# A nanobody against a Myxococcia leucyl aminopeptidase domain

The binder covers a surface where helices lie beside an exposed strand, with hydrophobic side chains bordered by arginines. This surface belongs to the peptidase M17 leucyl aminopeptidase N-terminal domain-containing protein from Myxococcia. Nothing here rests on measurement: structures and binding effects alike are predicted.

Target sequence: MAGELRLVSLPLSLPSLDRMPAQVLVLPLLRIDRPLPGAAGLADWRLNGRLSRLLQEGAFRAEEREALLTDSRGRIGAPFLLLFGLGESGRLDREKLAVLLGHLAGVVARARWKSAAIEVPARRLGSVDADEALGLWLSALAGRPPPEGVVLLRSSAAQEERVASLSAKDKRIEWRGPLVPAVVRA

Starting nanobody: QVQLVESGGGLVQAGGSLRLACIASGRSISSLAMAWFRQAPGKEREFVAAIDGRSGIRYYGESVKGRFTISRDNAKNTVYLQMNRLKPEDTAVYFCAALESEDGEVFVASGYDFWGQGTQVTVSS

Predicted complex (target, then binder):
């Protein structure tokens, strides 16, 4: 149990961002990620374009190993967002992505966050397809697991099945399935 | 143990630039996380930027907004903070800090083991 990576999932959606039980939303970005895709785009919507402005102003350039911490100011469920640069798509292969994701897991650990949220990769990252990228990400997190686990933001049932399959192949991973939000009507 | 000495502070008009230096002695910064924090009167110390000696990761806080850049020169055992487009709200004492542990907290002041005495930066409007 100690040191084990616990995973739950939520759909990639604004309600999930609003209610997610994570201390940080982790956003790895390529230099070409303009407009902001996926979770970064939804978070930017909630932040009234603040992430896009950080990119526009050069505050974050998505260079390799560039980490920028920003406060959500209560606009999403996580108190913090961590932008992490993956650099140029054309320079990104399996070995480099594995190293960068290892460093990113290290940033999370060094911040002492107990829980984190990440997006299930939905696209190719350089020469690395989405399924391979997910495997590398899970391996990096399992090497330095947040003690209260990771919330995966997935965009399809196929992504859910992929997470379950990859998790079953790694004894360090405890896949808990989709997190069902409580529905409050009172 | 490591001793940290900041320099490069001073008075500057809004929109101007300053470059702070933090010279370390006693051991190499190549194995340390080195950071800048700042403290304005009546406020808590605020994280500005850090650089990890081993991984080379550069960390920036919300206050940086593309205006500040951290860098290091291992041969001179020195860490720099380049501050551009300075604003009056950047007025503070700027402290250099070092973190020895590979597992230490990077974003909060209580995570750091060694501190400099600080250098005053004053930005006039």
């Amino acid at each position: 149990m100690a040191g084990e990576l616990r995973l739950v999932s939520l759909p990639l959606s604004l309600p999930s961002l609003d209610r997610m039980p994570a201390q940080v939303l982790v956003l790895p970005l390529l230099r070409i990620d303009r407009p902001l895709p996926g979770a970064a785009g939804l978070a930017d919507w909630r932040l009234n374009g603040r992430l896009s402005r950080l990119l526009q102003e050069g505050a974050f350039r998505a260079e390799e190993r560039e980490a920028l911490l920003t406060d959500s100011r209560g606009r999403i469920g996580a108190p913090f967002l961590l932008l992490f640069g993956l650099g140029e798509s054309g320079r990104l292969d399996r070995e480099k992505l594995a190293v960068l994701l290892g460093h990113l897991a290290g940033v999370v650990a060094r911040a002492r966050w107990k829980s984190a949220a990440i997006e299930v990769p939905a696209r190719r990252l350089g020469s690395v397809d989405a399924d391979e990228a997910l495997g590398l990400w899970l391996s990096a997190l399992a090497g330095r697991p947040p003690p209260e686990g990771v919330v995966l933001l997935r965009s399809s049932a196929a992504q859910e099945e992929r997470v379950a399959s990859l998790s079953a192949k790694d004894k360090r991973i405890e896949w808990r399935g989709p997190l069902v939000p409580a529905v409050v009507r009172a | 143990q490591v001793q940290l000495v900041e320099s490069g502070g001073g008075l500057v008009q809004a929109g101007g630039s300053l470059r702070l230096a933090c010279i370390a002695s006693g051991r190499s910064i190549s194995s340390l996380a080195m950071a800048w924090f700042r403290q304005a009167p009546g406020k808590e110390r605020e994280f500005v930027a850090a650089i990890d000696g081993r991984s080379g990761i550069r960390y920036y806080g919300e206050s940086v907004k593309g205006r500040f850049t951290i860098s290091r020169d291992n041969a001179k055992n020195t860490v720099y903070l380049q501050m551009n487009r300075l604003k009056p709200e950047d007025t503070a004492v700027y402290f250099c800090a070092a973190l020895e542990s590979e597992d230490g907290e990077v974003f909060v002041a209580s995570g750091y083991d060694f501190w400099g005495q600080g250098t005053q930066v004053t930005v006039s409007s």

Numbering is sequential along each chain, rather than by an antibody scheme. Each trial modifies the current lead, initially the starting nanobody.

## The hydrophobic patch

The binder's Phe107, in CDR3, rests against the target's Leu69, Val107 and Ala111. What's the binding verdict on Phe107Val?

Prediction: Unfavorable, with much weaker binding. No reliable bound arrangement emerges. Valine is probably too short to span the patch.

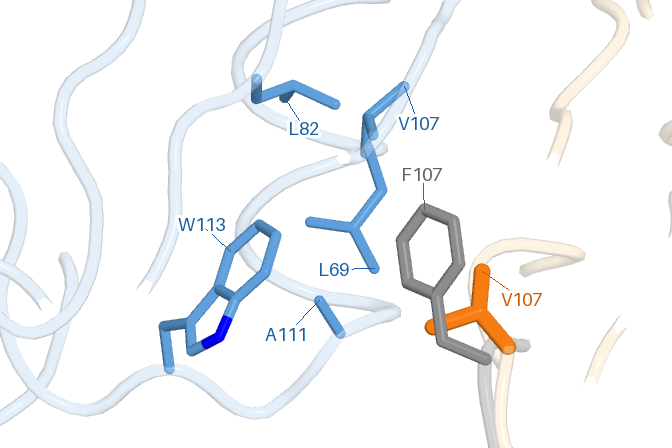
Phe107Val overlaid on the earlier pose near Leu69, Val107 and Ala111, with the old side chain gray, the new one orange and target residues blue. Here and below, any dashes link polar atoms that lie close in one sampled model; the discussion ignores those that don't recur across predictions.

Ser55, in CDR2, touches the target's His103 and makes a backbone hydrogen bond with its Arg65, while Phe107 covers the patch. Does Ser55Asn/Phe107Trp strengthen binding?

Prediction: No, binding gets far weaker, and the pose becomes uncertain. Either larger side chain could crowd the interface.

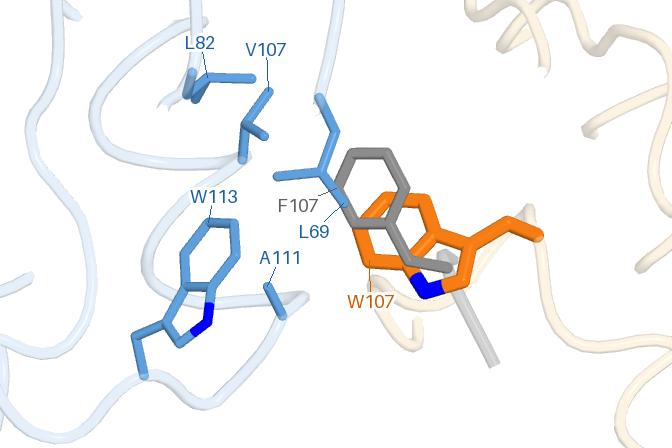
Phe107Trp among the target's Leu69, Leu82, Val107, Ala111 and Trp113.

## Around the target's Arg110

In CDR3, Glu102 makes a backbone hydrogen bond with the target's Arg110, and Glu105 leans on its Arg112. Does Glu102Thr/Glu105Asn weaken the interaction?

Prediction: No, the interaction tightens, and this variant becomes the current lead. Thr102 keeps the bond, while Asn105 touches and hydrogen-bonds to the target's Arg110 and Ala111. The binder's Val106 lets go of Arg110, and its Ile57 leaves the target's Val107. Shorter, neutral side chains may seat the loop better, though neither replacement can be credited alone.

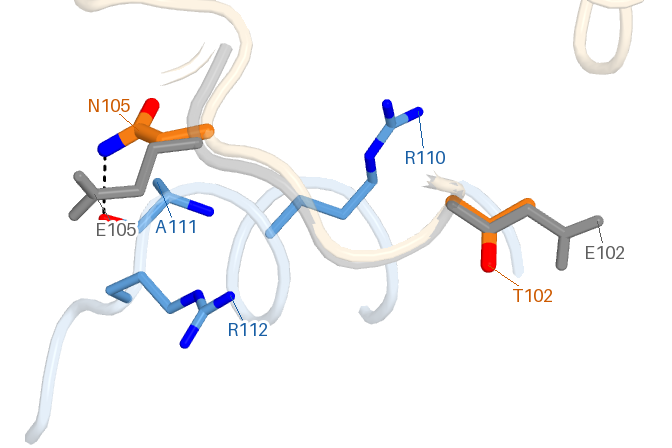
Glu102Thr/Glu105Asn beside the target's Arg110, Ala111 and Arg112.

Ala33, in CDR1, only grazes the target's Arg110. What's the binding verdict on Ala33Val?

Prediction: Favorable, with stronger binding, so Val33 joins the current lead. Valine also just brushes Arg110, and the binder's Asn105 loses its backbone bond to that residue. The contacts do not explain the gain.

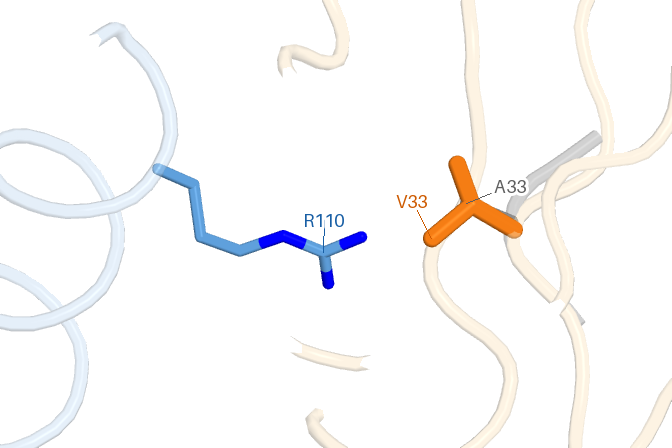
Ala33Val near the target's Arg110.

## CDR2 and the target's strand

The binder's Ile57 nestles against the target's Arg65, Phe84 and His103. Its neighbor Arg58 forms a salt bridge with the target's Glu63 and bonds to the backbone of Glu64, Arg65 and Ala67. Does Ile57Thr/Arg58Thr strengthen binding?

Prediction: No, binding weakens sharply, with no dependable pose. Losing hydrophobic bulk and a charge pair together is a plausible cause.

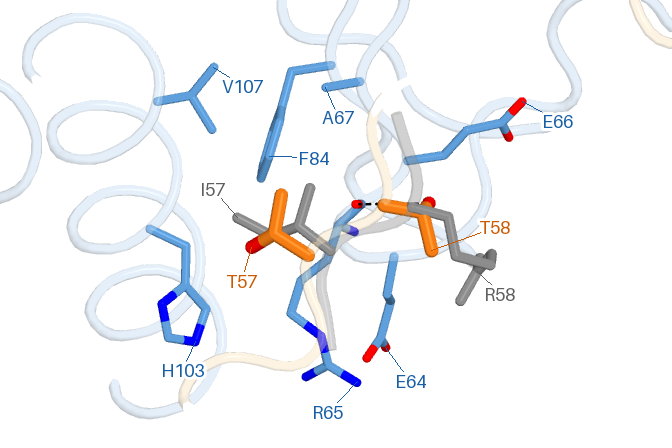
Ile57Thr/Arg58Thr beside the target's Glu64 to Ala67, Phe84 and His103.

Tyr59, in CDR2, lies against the target's Ala67 and Val107, while Gly104, in CDR3, makes a backbone hydrogen bond with its Arg110. Does Tyr59Trp/Gly104Asp weaken the interaction?

Prediction: Yes, greatly, and the binder's placement is unresolved. The wider ring may not fit, or the loop may need glycine's flexibility.

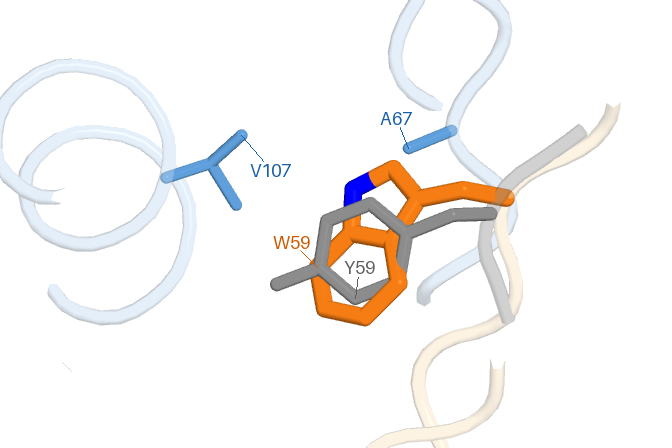
Tyr59Trp overlaid on the earlier pose, with the target's Ala67 and Val107.

The binder's Val33 skims the target's Arg110, and Tyr59 covers the target's Ala67 and Val107. What's the binding verdict on Val33Gln/Tyr59Asn?

Prediction: Unfavorable, with much weaker binding and no trustworthy pose. Asparagine would cover those nonpolar residues poorly, but the longer, polar Gln33 may share the blame.

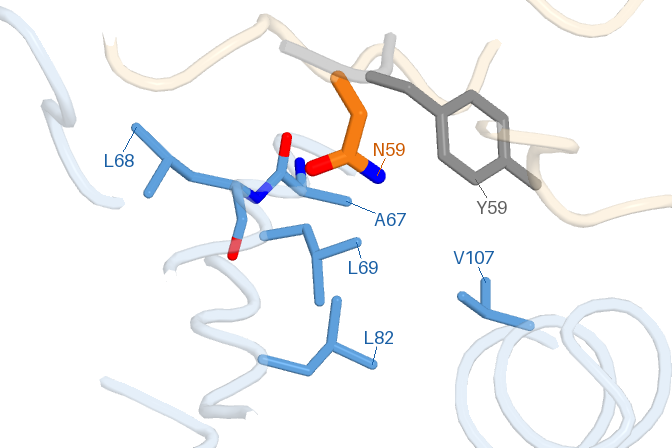
Tyr59Asn overlaid on the earlier pose near the target's Ala67, Leu69 and Val107.

## Across the helix and strand

The binder's Phe107 sits on the target's Leu69, Val107 and Ala111. Does Phe107Tyr strengthen binding?

Prediction: No, binding gets far weaker. Tyrosine keeps Leu69 and Ala111 but loses the target's Val107. The binder's Asn105 and Val106 gain contacts, yet its Asp52 and Gly104 lose their links to the target's Arg110. The added hydroxyl probably suits this nonpolar patch badly and displaces the loop.

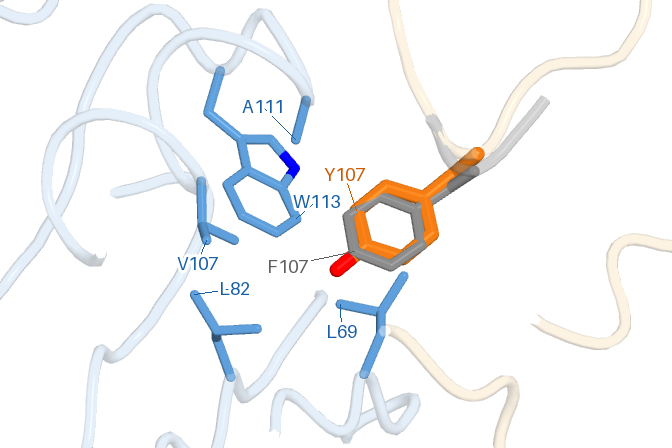
Phe107Tyr among the target's Leu69, Leu82, Val107, Ala111 and Trp113.

The binder's Ile57 touches the target's Arg65, Phe84 and His103, and Thr102 has a backbone hydrogen bond with the target's Arg110. Does Ile57Thr/Thr102Glu weaken the interaction?

Prediction: Yes, by a wide margin. Thr57 reaches only Arg65. Glu102 retains the bond, though the binder's Gly104 loses its own as CDR3 contacts shift. Reduced hydrophobic contact is a likely contributor, but this trial also undoes part of an earlier beneficial pair.

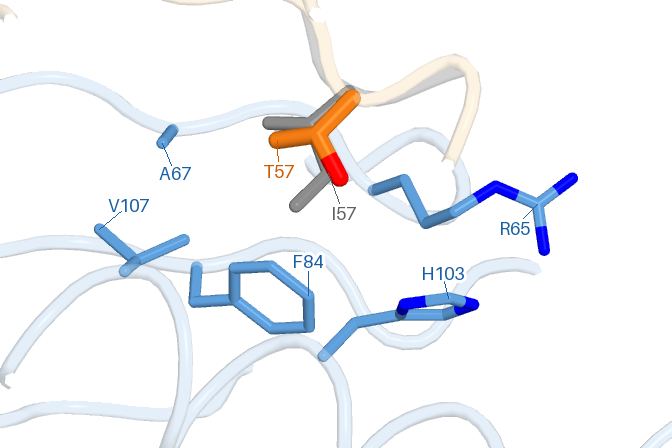
Ile57Thr near the target's Arg65, Phe84 and His103.

In CDR3, Asp103 makes a backbone hydrogen bond with the target's Arg112, and Asn105 touches and bonds to its Ala111. What's the binding verdict on Asp103Glu/Asn105Trp?

Prediction: Unfavorable, with far weaker binding. Glu103 trades its bond for a salt bridge to the target's Arg144, and Trp105 meets the target's Leu69, Ala111 and Trp113. Meanwhile, the binder's Phe107 loses much of the patch, and its Tyr60 loses a backbone bond to Leu69. Tryptophan may be competing with Phe107 for space.

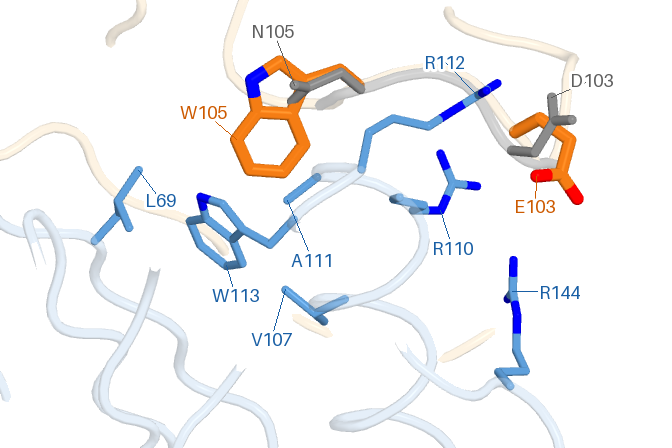
Asp103Glu/Asn105Trp near the target's Leu69, Ala111, Arg112, Trp113 and Arg144.

The binder's Tyr59 contacts the target's Ala67 and Val107, while Asp103 bonds to the target's Arg112. Does Tyr59Phe/Asp103Gly strengthen binding?

Prediction: No, binding drops steeply, although both new residues keep those contacts. The binder's Lys65 gains contacts, but the Asp52 salt bridge and Tyr60's backbone bond to the target's Leu69 disappear. Removing the hydroxyl or loosening CDR3 could be responsible.

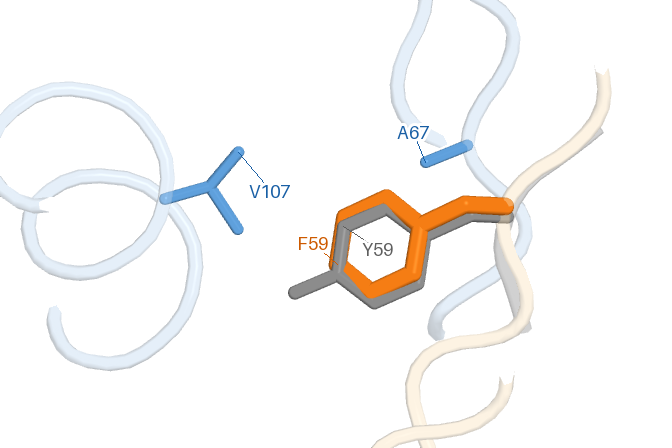
Tyr59Phe against the target's Ala67 and Val107.

## The binder's loop tips

The binder's Ser55 meets the target's Arg65 and His103, and Gly104 has a backbone hydrogen bond with the target's Arg110. Does Ser55Tyr/Gly104Leu weaken the interaction?

Prediction: Yes, severely, leaving no convincing complex. Both replacements add bulk where room may be scarce.

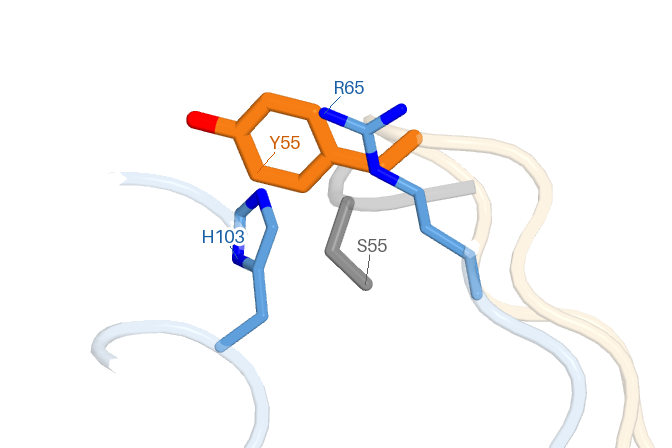
Ser55Tyr overlaid on the earlier pose, with the target's Arg65 and His103.

The binder's Gly104 holds the target's Arg110 through a backbone hydrogen bond. What's the binding verdict on Gly104Trp alone?

Prediction: Unfavorable, with much weaker binding and a doubtful pose. Aspartate and leucine here also appear in poorly performing variants, suggesting that the loop needs glycine's small size or backbone freedom.

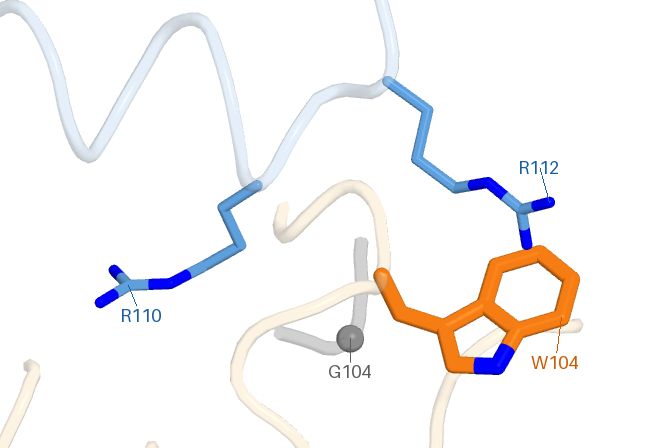
Gly104Trp near the target's Arg110 and Arg112.

The binder's Ser55 lies by the target's Arg65 and His103, while Asn105 bonds to the backbone of the target's Ala111. Does Ser55Lys/Asn105Asp strengthen binding?

Prediction: No, binding gets far weaker, and no clear pose remains. Lysine brings positive charge near Arg65, and aspartate lacks asparagine's side-chain hydrogen-bond donor. Either could matter.

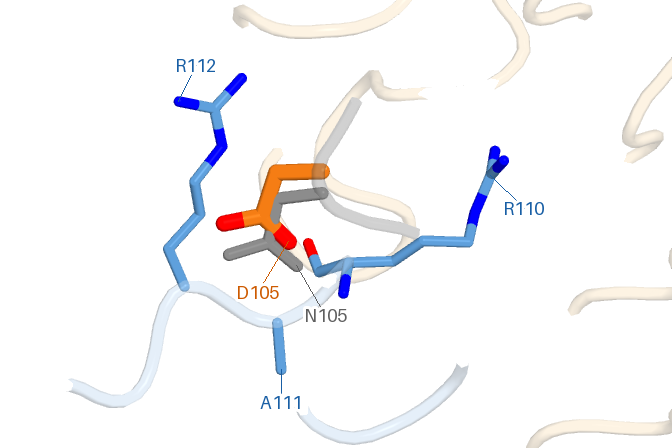
Asn105Asp beside the target's Arg110, Ala111 and Arg112.

## The charged margins

The binder's Asp103 makes a backbone hydrogen bond with the target's Arg112. Does Asp103Trp weaken the interaction?

Prediction: Yes, considerably. Tryptophan hardly reaches the target's Arg110 and Arg112. The binder's Asn105 regains a bond to Arg110, but Asp52 and Gly104 lose theirs, and Phe107 slips off the target's Val107. A short acidic side chain probably suits this arginine-rich rim best.

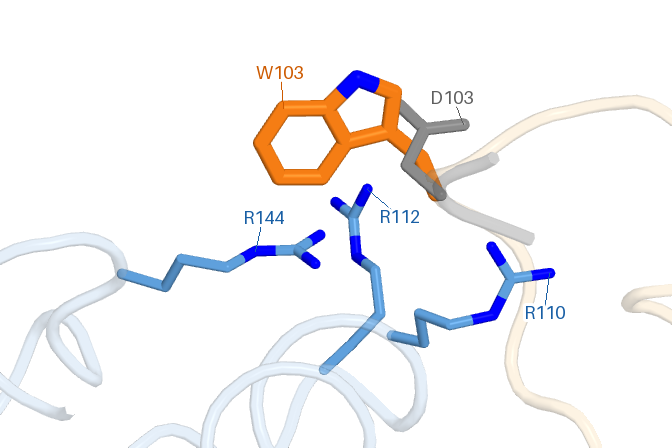
Asp103Trp near the target's Arg110, Arg112 and Arg144.

The binder's Val33 makes only glancing contact with the target's Arg110. What's the binding verdict on Val33Ile?

Prediction: Unfavorable, with weaker binding. Ile33 and the binder's Val106 now press against Arg110, which loses its salt bridge with Asp52 and its bond with Gly104. The extra carbon may nudge the arginine away from those polar partners.

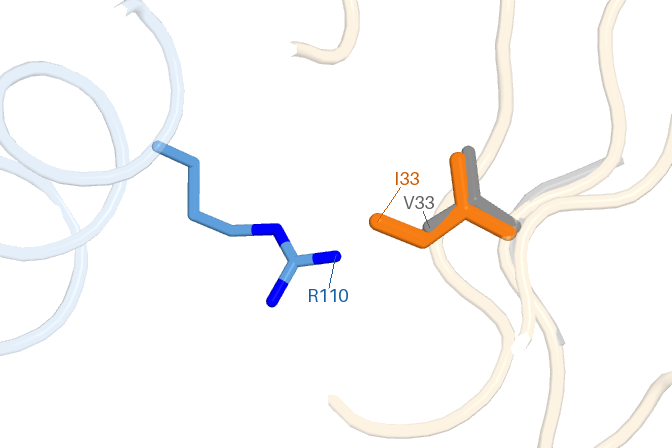
Val33Ile beside the target's Arg110.

The binder's Arg58 pairs with the target's Glu63 and bonds to the backbone of Glu64, Arg65 and Ala67. Does Arg58His strengthen binding?

Prediction: No, binding gets weaker. Histidine preserves the backbone pairing with Arg65 and Ala67 but loses Glu63 and Glu64, probably because it is shorter and mostly uncharged.

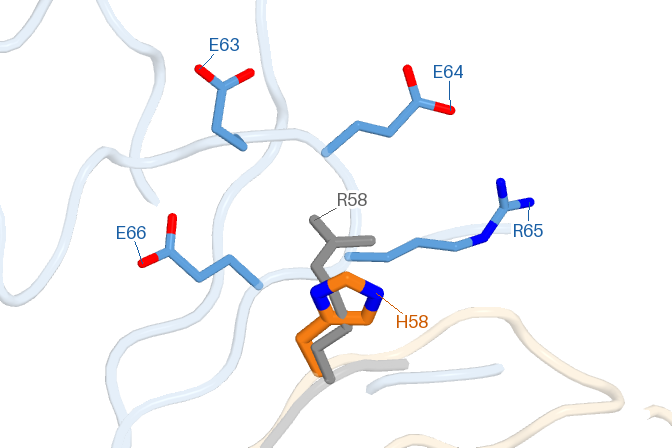
Arg58His beside the target's Glu63, Glu64, Arg65 and Glu66.

## What the target asks of a binder

The best design overall carries Ala33Val/Glu102Thr/Glu105Asn. It is predicted to bind far better than the starting nanobody, with a confidently modelled interface.

Final sequence: QVQLVESGGGLVQAGGSLRLACIASGRSISSLVMAWFRQAPGKEREFVAAIDGRSGIRYYGESVKGRFTISRDNAKNTVYLQMNRLKPEDTAVYFCAALESTDGNVFVASGYDFWGQGTQVTVSS

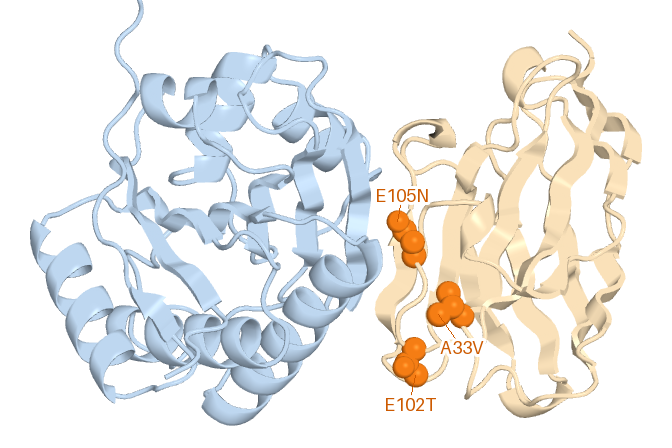
The final complex, with the target pale blue, the binder pale orange and side chains that differ from the start as orange spheres.

Along the target's strand, the predictions favor backbone pairing through the binder's Arg58 and Tyr60, with Arg58's long, positive side chain reaching the target's Glu63. At the other end, the binder's Glu62 pairs with the target's Arg50 and Arg73. On the hydrophobic patch they favor phenylalanine at binder position 107 over a smaller or hydroxyl-bearing side chain. Small Ser55, nonpolar Ile57 and aromatic Tyr59 also look worth keeping, though they are only ever replaced alongside another residue.

Around the target's Arg110 to Arg112, the predictions favor the binder's Asp52 salt bridge and a compact CDR3 stretch of Thr102, Asp103, Gly104 and Asn105, with medium-sized valine at position 33. They argue against bulk at the loop tips, and against new contacts gained at the expense of Arg110's polar partners or Phe107's place on the patch.